Designing a minibinder against a Listeria macrolide transport protein

The target is a macrolide transport system ATP-binding/permease protein from Listeria, possibly just one domain of it. The binding site spans its N-terminal segment, a helix with the loop that follows, and neighboring strands.

Target sequence: MKITKNGIYIIVGANGAGKTTLAKRILQANKNICCMMKQDDNQILEHEPVLTNITMNEISDERVINFLKEKQLDYLLTKKSKFLSGGEKRLINLLRVVLSNQEVLILDEPSNDLDIDVFDKAKEIIYQVAKNKIVLLITHDDRFTKFDKKLEITKNKIYDTTENNL

Starting 77-residue binder: PDPEKMLPEDRELYRLNQEFLKDPKEFVKSISEEEYKAIMRAGVRAFARYPDPWFLQVNNLLQKEFDKELERRRKAQ

Co-folded model of the target and the binder:
Amino acid sequence: MKITKNGIYIIVGANGAGKTTLAKRILQANKNICCMMKQDDNQILEHEPVLTNITMNEISDERVINFLKEKQLDYLLTKKSKFLSGGEKRLINLLRVVLSNQEVLILDEPSNDLDIDVFDKAKEIIYQVAKNKIVLLITHDDRFTKFDKKLEITKNKIYDTTENNL
Amino acid sequence: PDPEKMLPEDRELYRLNQEFLKDPKEFVKSISEEEYKAIMRAGVRAFARYPDPWFLQVNNLLQKEFDKELERRRKAQ
């Protein structure tokens, strides 16, 4: 069976339009293949090393360390989890999800509250993993310009609003 | 969903989904865990390409049926 393994699909909509509800429905219907970064979820274990907050003891330390070095993010490993900035906490949560073994990623507003330097790294990471994973990106951030399709959700109904589909 | 509007790979997914719905228990017995995950991934992509809740509904049913089959396989070992 030949099945395409990649792509970025952007879901937009006003607050209260049902974006988070849709994300939860997708996760529930696909639990065995899907990993989700929640919009307001702060899952930083403040008493654990930053490395542990990314691996969650489920993937190899070496794989995470090598990925961080490649992205020039290994400076995060020198910090105490307790003292991470809000943007750094978001980046750690993104890394946990994208480095998981799951092949479908739901990213709920991953760029909120990121300064420009952290945002540029987050965008680079998302585009890279989308080469080998299906990424469902819930965002209204216009700085995500590379995607396969953009959908708008209104009152739990979805409309195709793709204008620059590549 | 309308298979005439789908890309060929998505029409193959639609055909597999129809086979599943026809006999769910027999379908899940006939596939490997790797094949199951591939079908599930294709269902998510089809939902994102052709935003029809039917694709999620089928994935939910397939997931439930395959979970039962995995439990049966584990007990048979």
């Amino acid at each position: 069976m030949k099945i395409t393994k990649n792509g970025i699909y952007i879901i937009v909509g006003a607050n209260g339009a049902g974006k988070t509800t849709l994300a939860k429905r997708i996760l529930q219907a696909n639990k065995n293949i899907c990993c989700m970064m929640k919009q307001d979820d702060n899952q930083i274990l403040e008493h654990e090393p930053v490395l542990t907050n990314i691996t969650m003891n489920e993937i190899s330390d070496e794989r995470v360390i090598n990925f961080l070095k490649e992205k020039q993010l290994d400076y995060l490993l020198t910090k105490k989890s307790k003292f991470l900035s809000g943007g750094e906490k978001r980046l750690i949560n993104l890394l946990r999800v994208v480095l998981s073994n799951q092949e479908v990623l739901i990213l709920d507003e991953p760029s909120n509250d990121l300064d420009i330097d952290v945002f540029d790294k987050a965008k680079e990471i998302i585009y890279q993993v989308a080469k080998n994973k299906i990424v469902l990106l819930i965002t209204h951030d216009d700085r995500f310009t590379k995607f396969d399709k953009k959908l708008e959700i209104t009152k739990n109904k979805i409309y195709d609003t793709t204008e620059n589909n590549l | 969903p309308d298979p005439e509007k789908m890309l060929p790979e998505d029409r193959e997914l639609y055909r597999l989904n129809q086979e599943f719905l026809k006999d769910p228990k027999e379908f899940v017995k006939s596939i490997s865990e790797e094949e199951y995950k591939a079908i599930m991934r294709a269902g998510v992509r089809a939902f994102a390409r052709y935003p029809d809740p039917w694709f999620l509904q089928v994935n939910n049913l397939l997931q439930k049926e395959f979970d039962k089959e995995l439990e049966r396989r584990r007990k048979a070992q």

The binder engages mainly through helices 3 and 4, with help from helix 1. Each mutant is made from, and compared with, the best version so far, called the working design. All structures and binding effects here come from computer models of the interface, not from measurements.

1. What happens on changing proline 53 to glutamate? Prediction: The modelled interface improves. In helix 4, Pro53 has no lasting target contact, whereas Glu53 forms a salt bridge with target Arg25. Pairing opposite charges probably explains the gain, and this mutant becomes the working design.

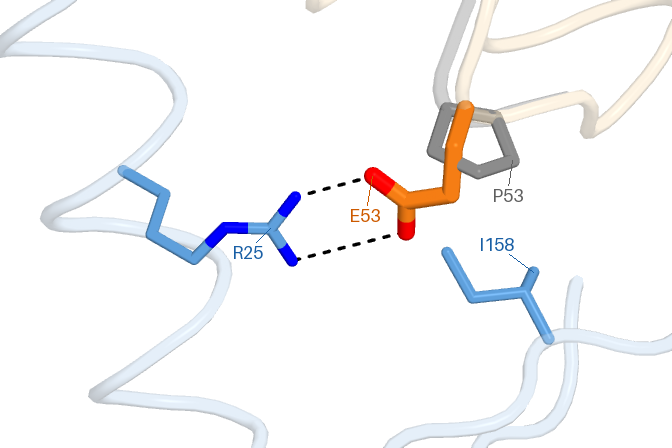
Proline 53 to glutamate with target Arg25 and Ile158, showing the old side chain in gray, the new in orange and target residues in blue. Throughout, dashed lines are the polar contacts of just the one model drawn; the text goes by what most predictions agree on, which may be fewer bonds.

2. What about glutamate 35 to valine, tyrosine 36 to phenylalanine and lysine 37 to tyrosine? Prediction: This helix 3 trio is strongly disfavored by the calculation. Phe36 lacks a hydroxyl and loses the hydrogen bond to target Asn32. The binder docks differently, with position 37 leaving target Ile33 to graze His47 and Glu48. Position 35 has no regular partner either way.

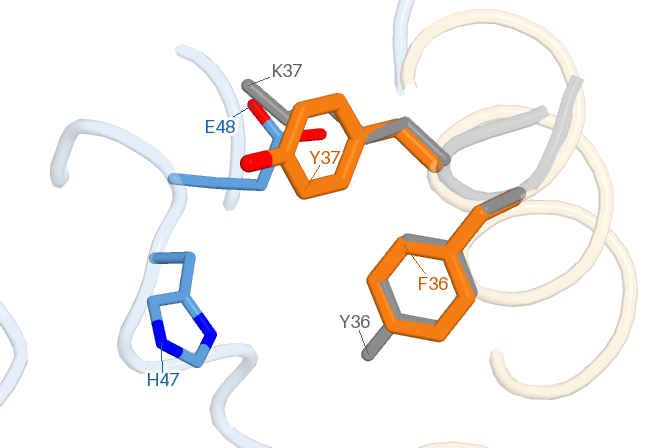
Lysine 37 to tyrosine and tyrosine 36 to phenylalanine, binders superimposed, with target His47 and Glu48.

3. How does glutamate 53 to arginine fare? Prediction: It is predicted to weaken binding. The salt bridge to target Arg25 gives way to glancing contacts with Asp160, Thr162 and Glu163, and binder Phe47 and Pro51 lose target Ile158. A positive side chain seems poorly suited to facing another arginine, so Glu53 stays.

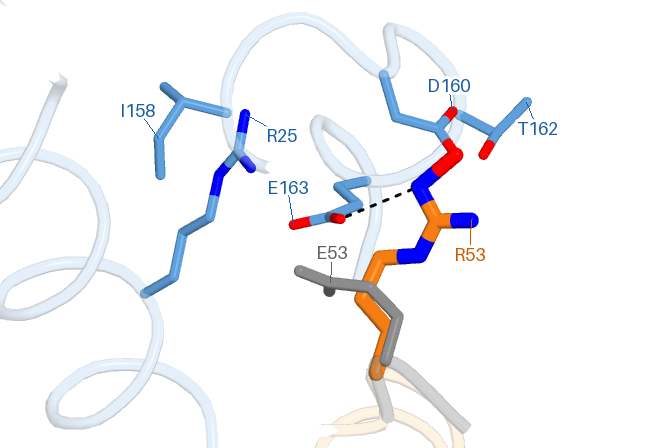
Glutamate 53 to arginine, with target Arg25, Ile158, Asp160, Thr162 and Glu163.

4. What follows from asparagine 60 to alanine, leucine 61 to alanine and aspartate 67 to asparagine? Prediction: These helix 4 mutations are predicted to improve binding. Position 60 still rests against target Ala29, and 61 remains unengaged. Position 67 loses its hydrogen bond to target Asn32, which binder Tyr36 now leans against, while binder Val44 loses target Leu136. The contacts offer no clear explanation, though alanine's preference for helices may help. All three are kept.

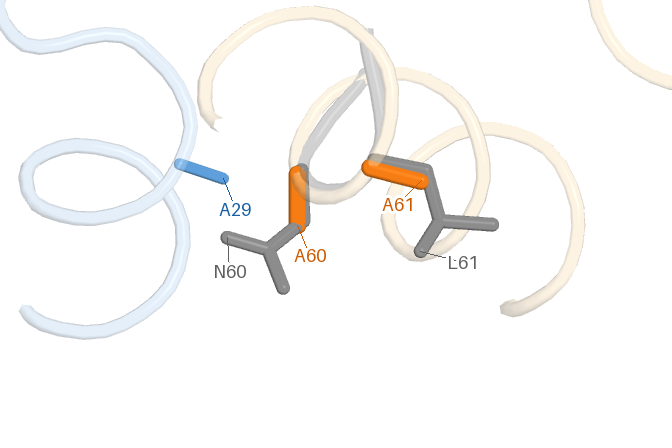
Asparagine 60 to alanine and leucine 61 to alanine, with target Ala29.

5. What do leucine 13 to valine, alanine 42 to glycine and proline 51 to glycine do? Prediction: The predicted effect is positive. Val13, in helix 1, gains contact with target Ile3, which position 42 in helix 3 now only brushes. Loop position 51 loses target Ile158 and most of its contact with Leu151. Elsewhere, binder Glu35 reaches target Met1, Ala38 meets target Ile3, and Arg41 hydrogen-bonds to that isoleucine's backbone. Smaller side chains may let the target's N-terminus settle closer, but no single mutation can be credited. All three carry forward.

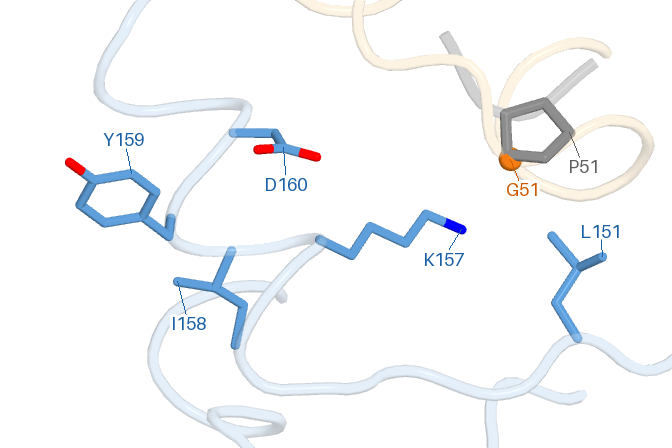
Proline 51 to glycine, with target Leu151 and Lys157 through Asp160.

6. How about methionine 40 to asparagine, phenylalanine 47 to valine and glutamine 63 to histidine? Prediction: The modelled interface deteriorates sharply. Before the change, Met40 lies against target Asn30 and Ile33, Phe47 covers Leu22 and Ile26, and Gln63 hydrogen-bonds to the backbone of Gln28 and Lys31. Their replacements meet target Glu48, Met56 and His47, respectively, in a different binding mode. Lost hydrophobic bulk and hydrogen bonds may both contribute.

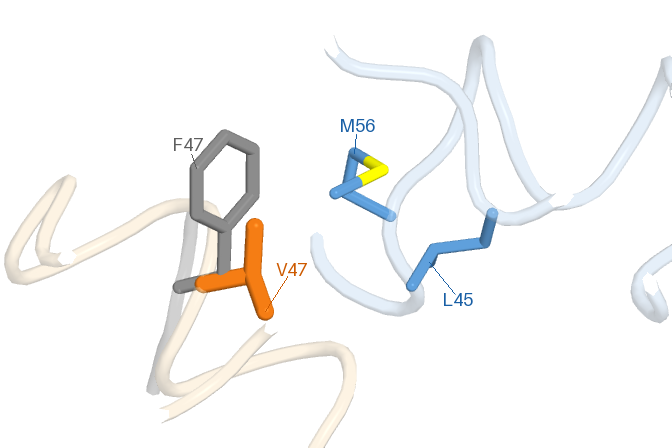
Phenylalanine 47 to valine, binders superimposed, with target Leu45 and Met56.

7. What comes of valine 44 to asparagine, alanine 48 to leucine and glutamate 53 to glycine? Prediction: The set is predicted to impair binding severely. Val44's contacts with target Asn30 and Leu136, Ala48's with Tyr9 and Glu53's with Arg25 all go. The binder relocates, putting Asn44 by target Met56 and Glu58, and Leu48 by Cys35 and Arg96. Added polarity at 44 and bulk at 48 plausibly spoil the original fit.

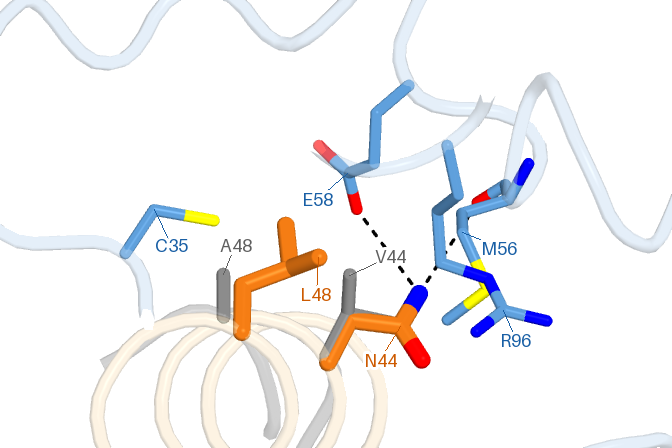
Alanine 48 to leucine and valine 44 to asparagine, binders superimposed, with target Cys35, Met56, Glu58 and Arg96.

8. What is the effect of arginine 41 to histidine? Prediction: It is predicted to weaken binding greatly. From helix 3, Arg41 hydrogen-bonds to the backbone of target Ile3 and Thr4, lies along Lys5 and Ile134, and forms a salt bridge with Glu103. His41 touches target Ile33 and hydrogen-bonds to Glu103. Shorter and mostly neutral, histidine apparently cannot sustain arginine's network.

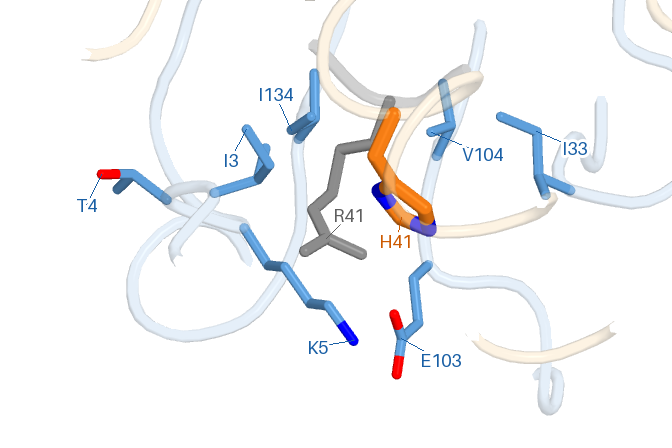
Arginine 41 to histidine, with target Ile3, Thr4, Lys5, Ile33, Glu103 and Ile134.

9. What happens with isoleucine 39 to methionine, glutamate 53 to tyrosine and tryptophan 54 to methionine? Prediction: The calculation heavily disfavors this mutant. In the working design, Ile39 contacts target Met1, Glu53 pairs with target Arg25, and Trp54 has no consistent partner. The mutant cannot be placed reliably, so blaming the missing charge is only a guess.

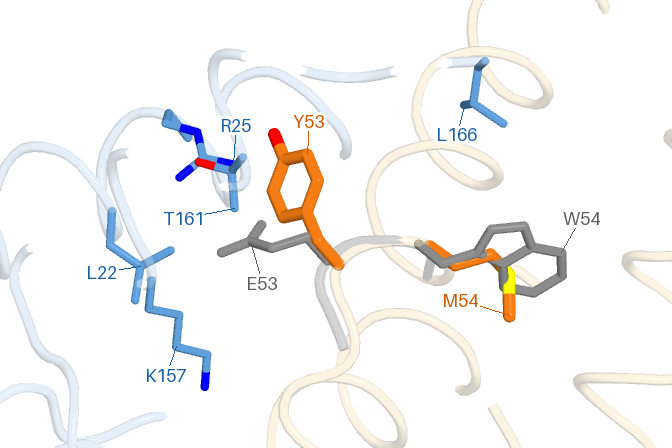
Glutamate 53 to tyrosine and tryptophan 54 to methionine, overlaid on the earlier pose, with target Leu22, Arg25 and Lys157.

10. How do arginine 45 to glutamate, alanine 48 to serine and glutamate 53 to leucine perform? Prediction: The predicted effect is strongly negative. Arg45 hydrogen-bonds to target Tyr9 and rests against it and Ile134, while Glu45 finds no stable partner. In a rearranged complex, Ser48 leaves target Tyr9 for Arg25 and Ile158, and Leu53 moves to Asn30, Val104 and Leu136. Losing two polar anchors may let the binder wander.

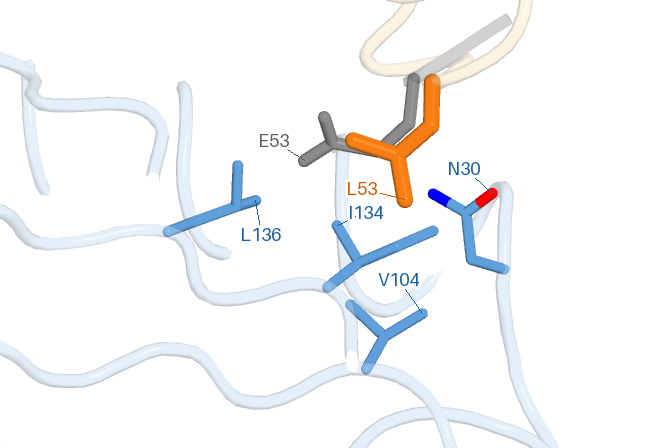
Glutamate 53 to leucine, binders superimposed, with target Asn30, Val104, Ile134 and Leu136.

11. What about isoleucine 39 to leucine, phenylalanine 47 to tyrosine and glutamine 63 to histidine? Prediction: The modelled interface deteriorates badly. As the binder shifts, position 39 loses target Met1, 47 trades Leu22 and Ile26 for Met37, and 63 gives up its bonds to the target backbone. Tyrosine's hydroxyl may be unwelcome on that hydrophobic patch, although His63, shared with mutant 6, is also suspect.

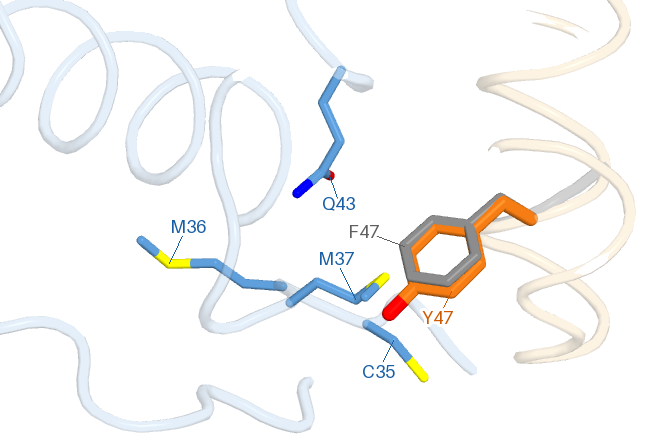
Phenylalanine 47 to tyrosine, binders superimposed, with target Cys35, Met36, Met37 and Gln43.

12. What does valine 44 to alanine do? Prediction: It is predicted to impair binding greatly. Val44 sits against target Asn30 and Leu136, whereas Ala44 merely skims Met56 and Arg96 in another docking arrangement. Together with mutant 7, this suggests that the middle of helix 3 needs enough nonpolar volume to seat the binder.

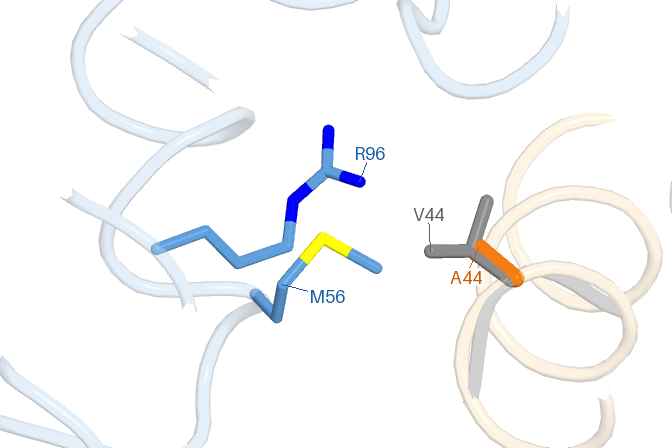
Valine 44 to alanine, binders superimposed, with target Met56 and Arg96.

13. What results from arginine 41 to lysine, arginine 49 to aspartate and glutamine 57 to tryptophan? Prediction: The combination is strongly disfavored by the calculation. Lys41 keeps the salt bridge to target Glu103 but hydrogen-bonds to Asn6 and Asn132 instead of Ile3 and Thr4. Binder Glu9 also loses its bonds to target Thr4. Asp49 still bonds to target Tyr9, and position 57 stays unengaged. Charge alone may be insufficient at 41, though that mutation is not isolated here.

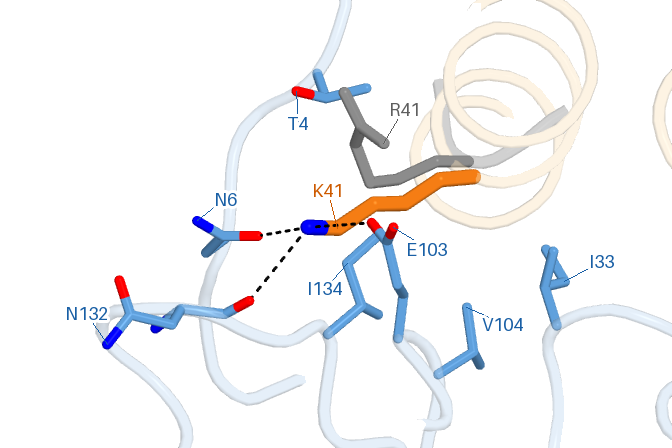
Arginine 41 to lysine, with target Thr4, Asn6, Glu103, Asn132 and Ile134.

14. How do glycine 42 to lysine, arginine 45 to lysine and glutamate 53 to isoleucine fare? Prediction: They are predicted to weaken binding drastically. No dependable arrangement emerges, leaving the cause uncertain. Lys42 might crowd target Ile3, while the other mutations replace the partners of target Tyr9 and Arg25.

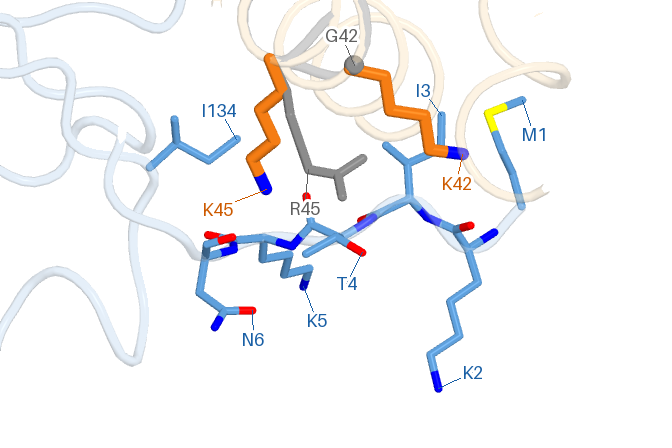
Arginine 45 to lysine and glycine 42 to lysine, overlaid on the earlier pose, with target Met1 through Asn6 and Ile134.

15. What comes of isoleucine 39 to glutamine, leucine 56 to methionine and glutamine 57 to leucine? Prediction: The predicted effect is large and negative. Binder Met56 preserves the contact with target Ile26, and 57 remains without a partner, but Gln39 loses target Met1. The binder slips, breaking Glu9's bonds to target Thr4 and Val13's contact with Ile3. A polar residue at 39 may loosen the hold on the target's N-terminus.

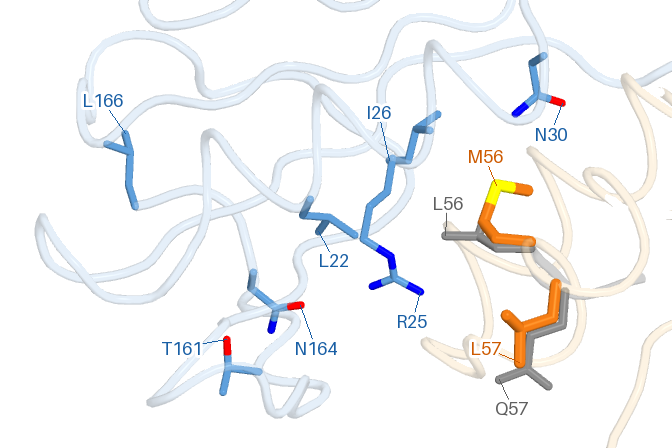
Leucine 56 to methionine and glutamine 57 to leucine, with target Leu22, Arg25, Ile26 and Asn30.

The best design is mutant 5, which also carries the mutations of mutants 1 and 4. It is predicted to bind far better than the starting design, with a confidently modelled interface.

Final sequence: PDPEKMLPEDREVYRLNQEFLKDPKEFVKSISEEEYKAIMRGGVRAFARYGDEWFLQVNAALQKEFNKELERRRKAQ

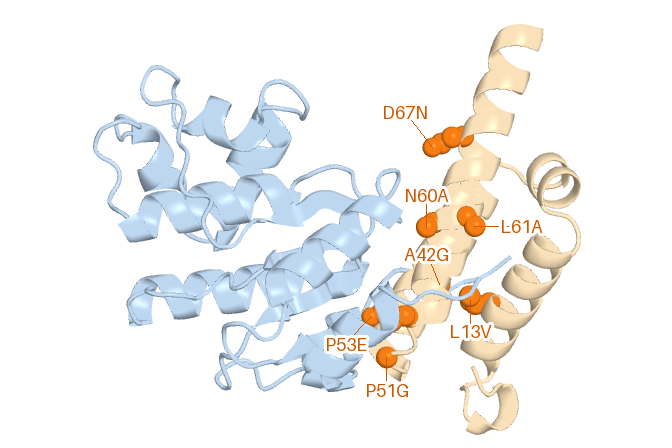
The final complex, with the target in pale blue, the binder in pale orange and side chains that differ from the start as orange spheres.

What does this target want from a binder? The predictions favor a nonpolar face on helix 3, with valine at 44 against target Asn30 and Leu136. Binder Ile39, Met40, Phe47 and Ala48 complete that face, although their support comes only from combined mutations.

Around it, the predictions favor arginine at 41, linking target Glu103 to the N-terminal backbone, and glutamate at 53, opposite target Arg25. Single mutations support both. More tentatively, they favor Arg45 beside target Tyr9, Gln63 for backbone hydrogen bonds, and compact residues at 13 and 42 around target Ile3. They argue against shrinking Val44, replacing Arg41 or placing a positive charge at 53, and the calculation disfavors every mutant here that moves the binder from its pose.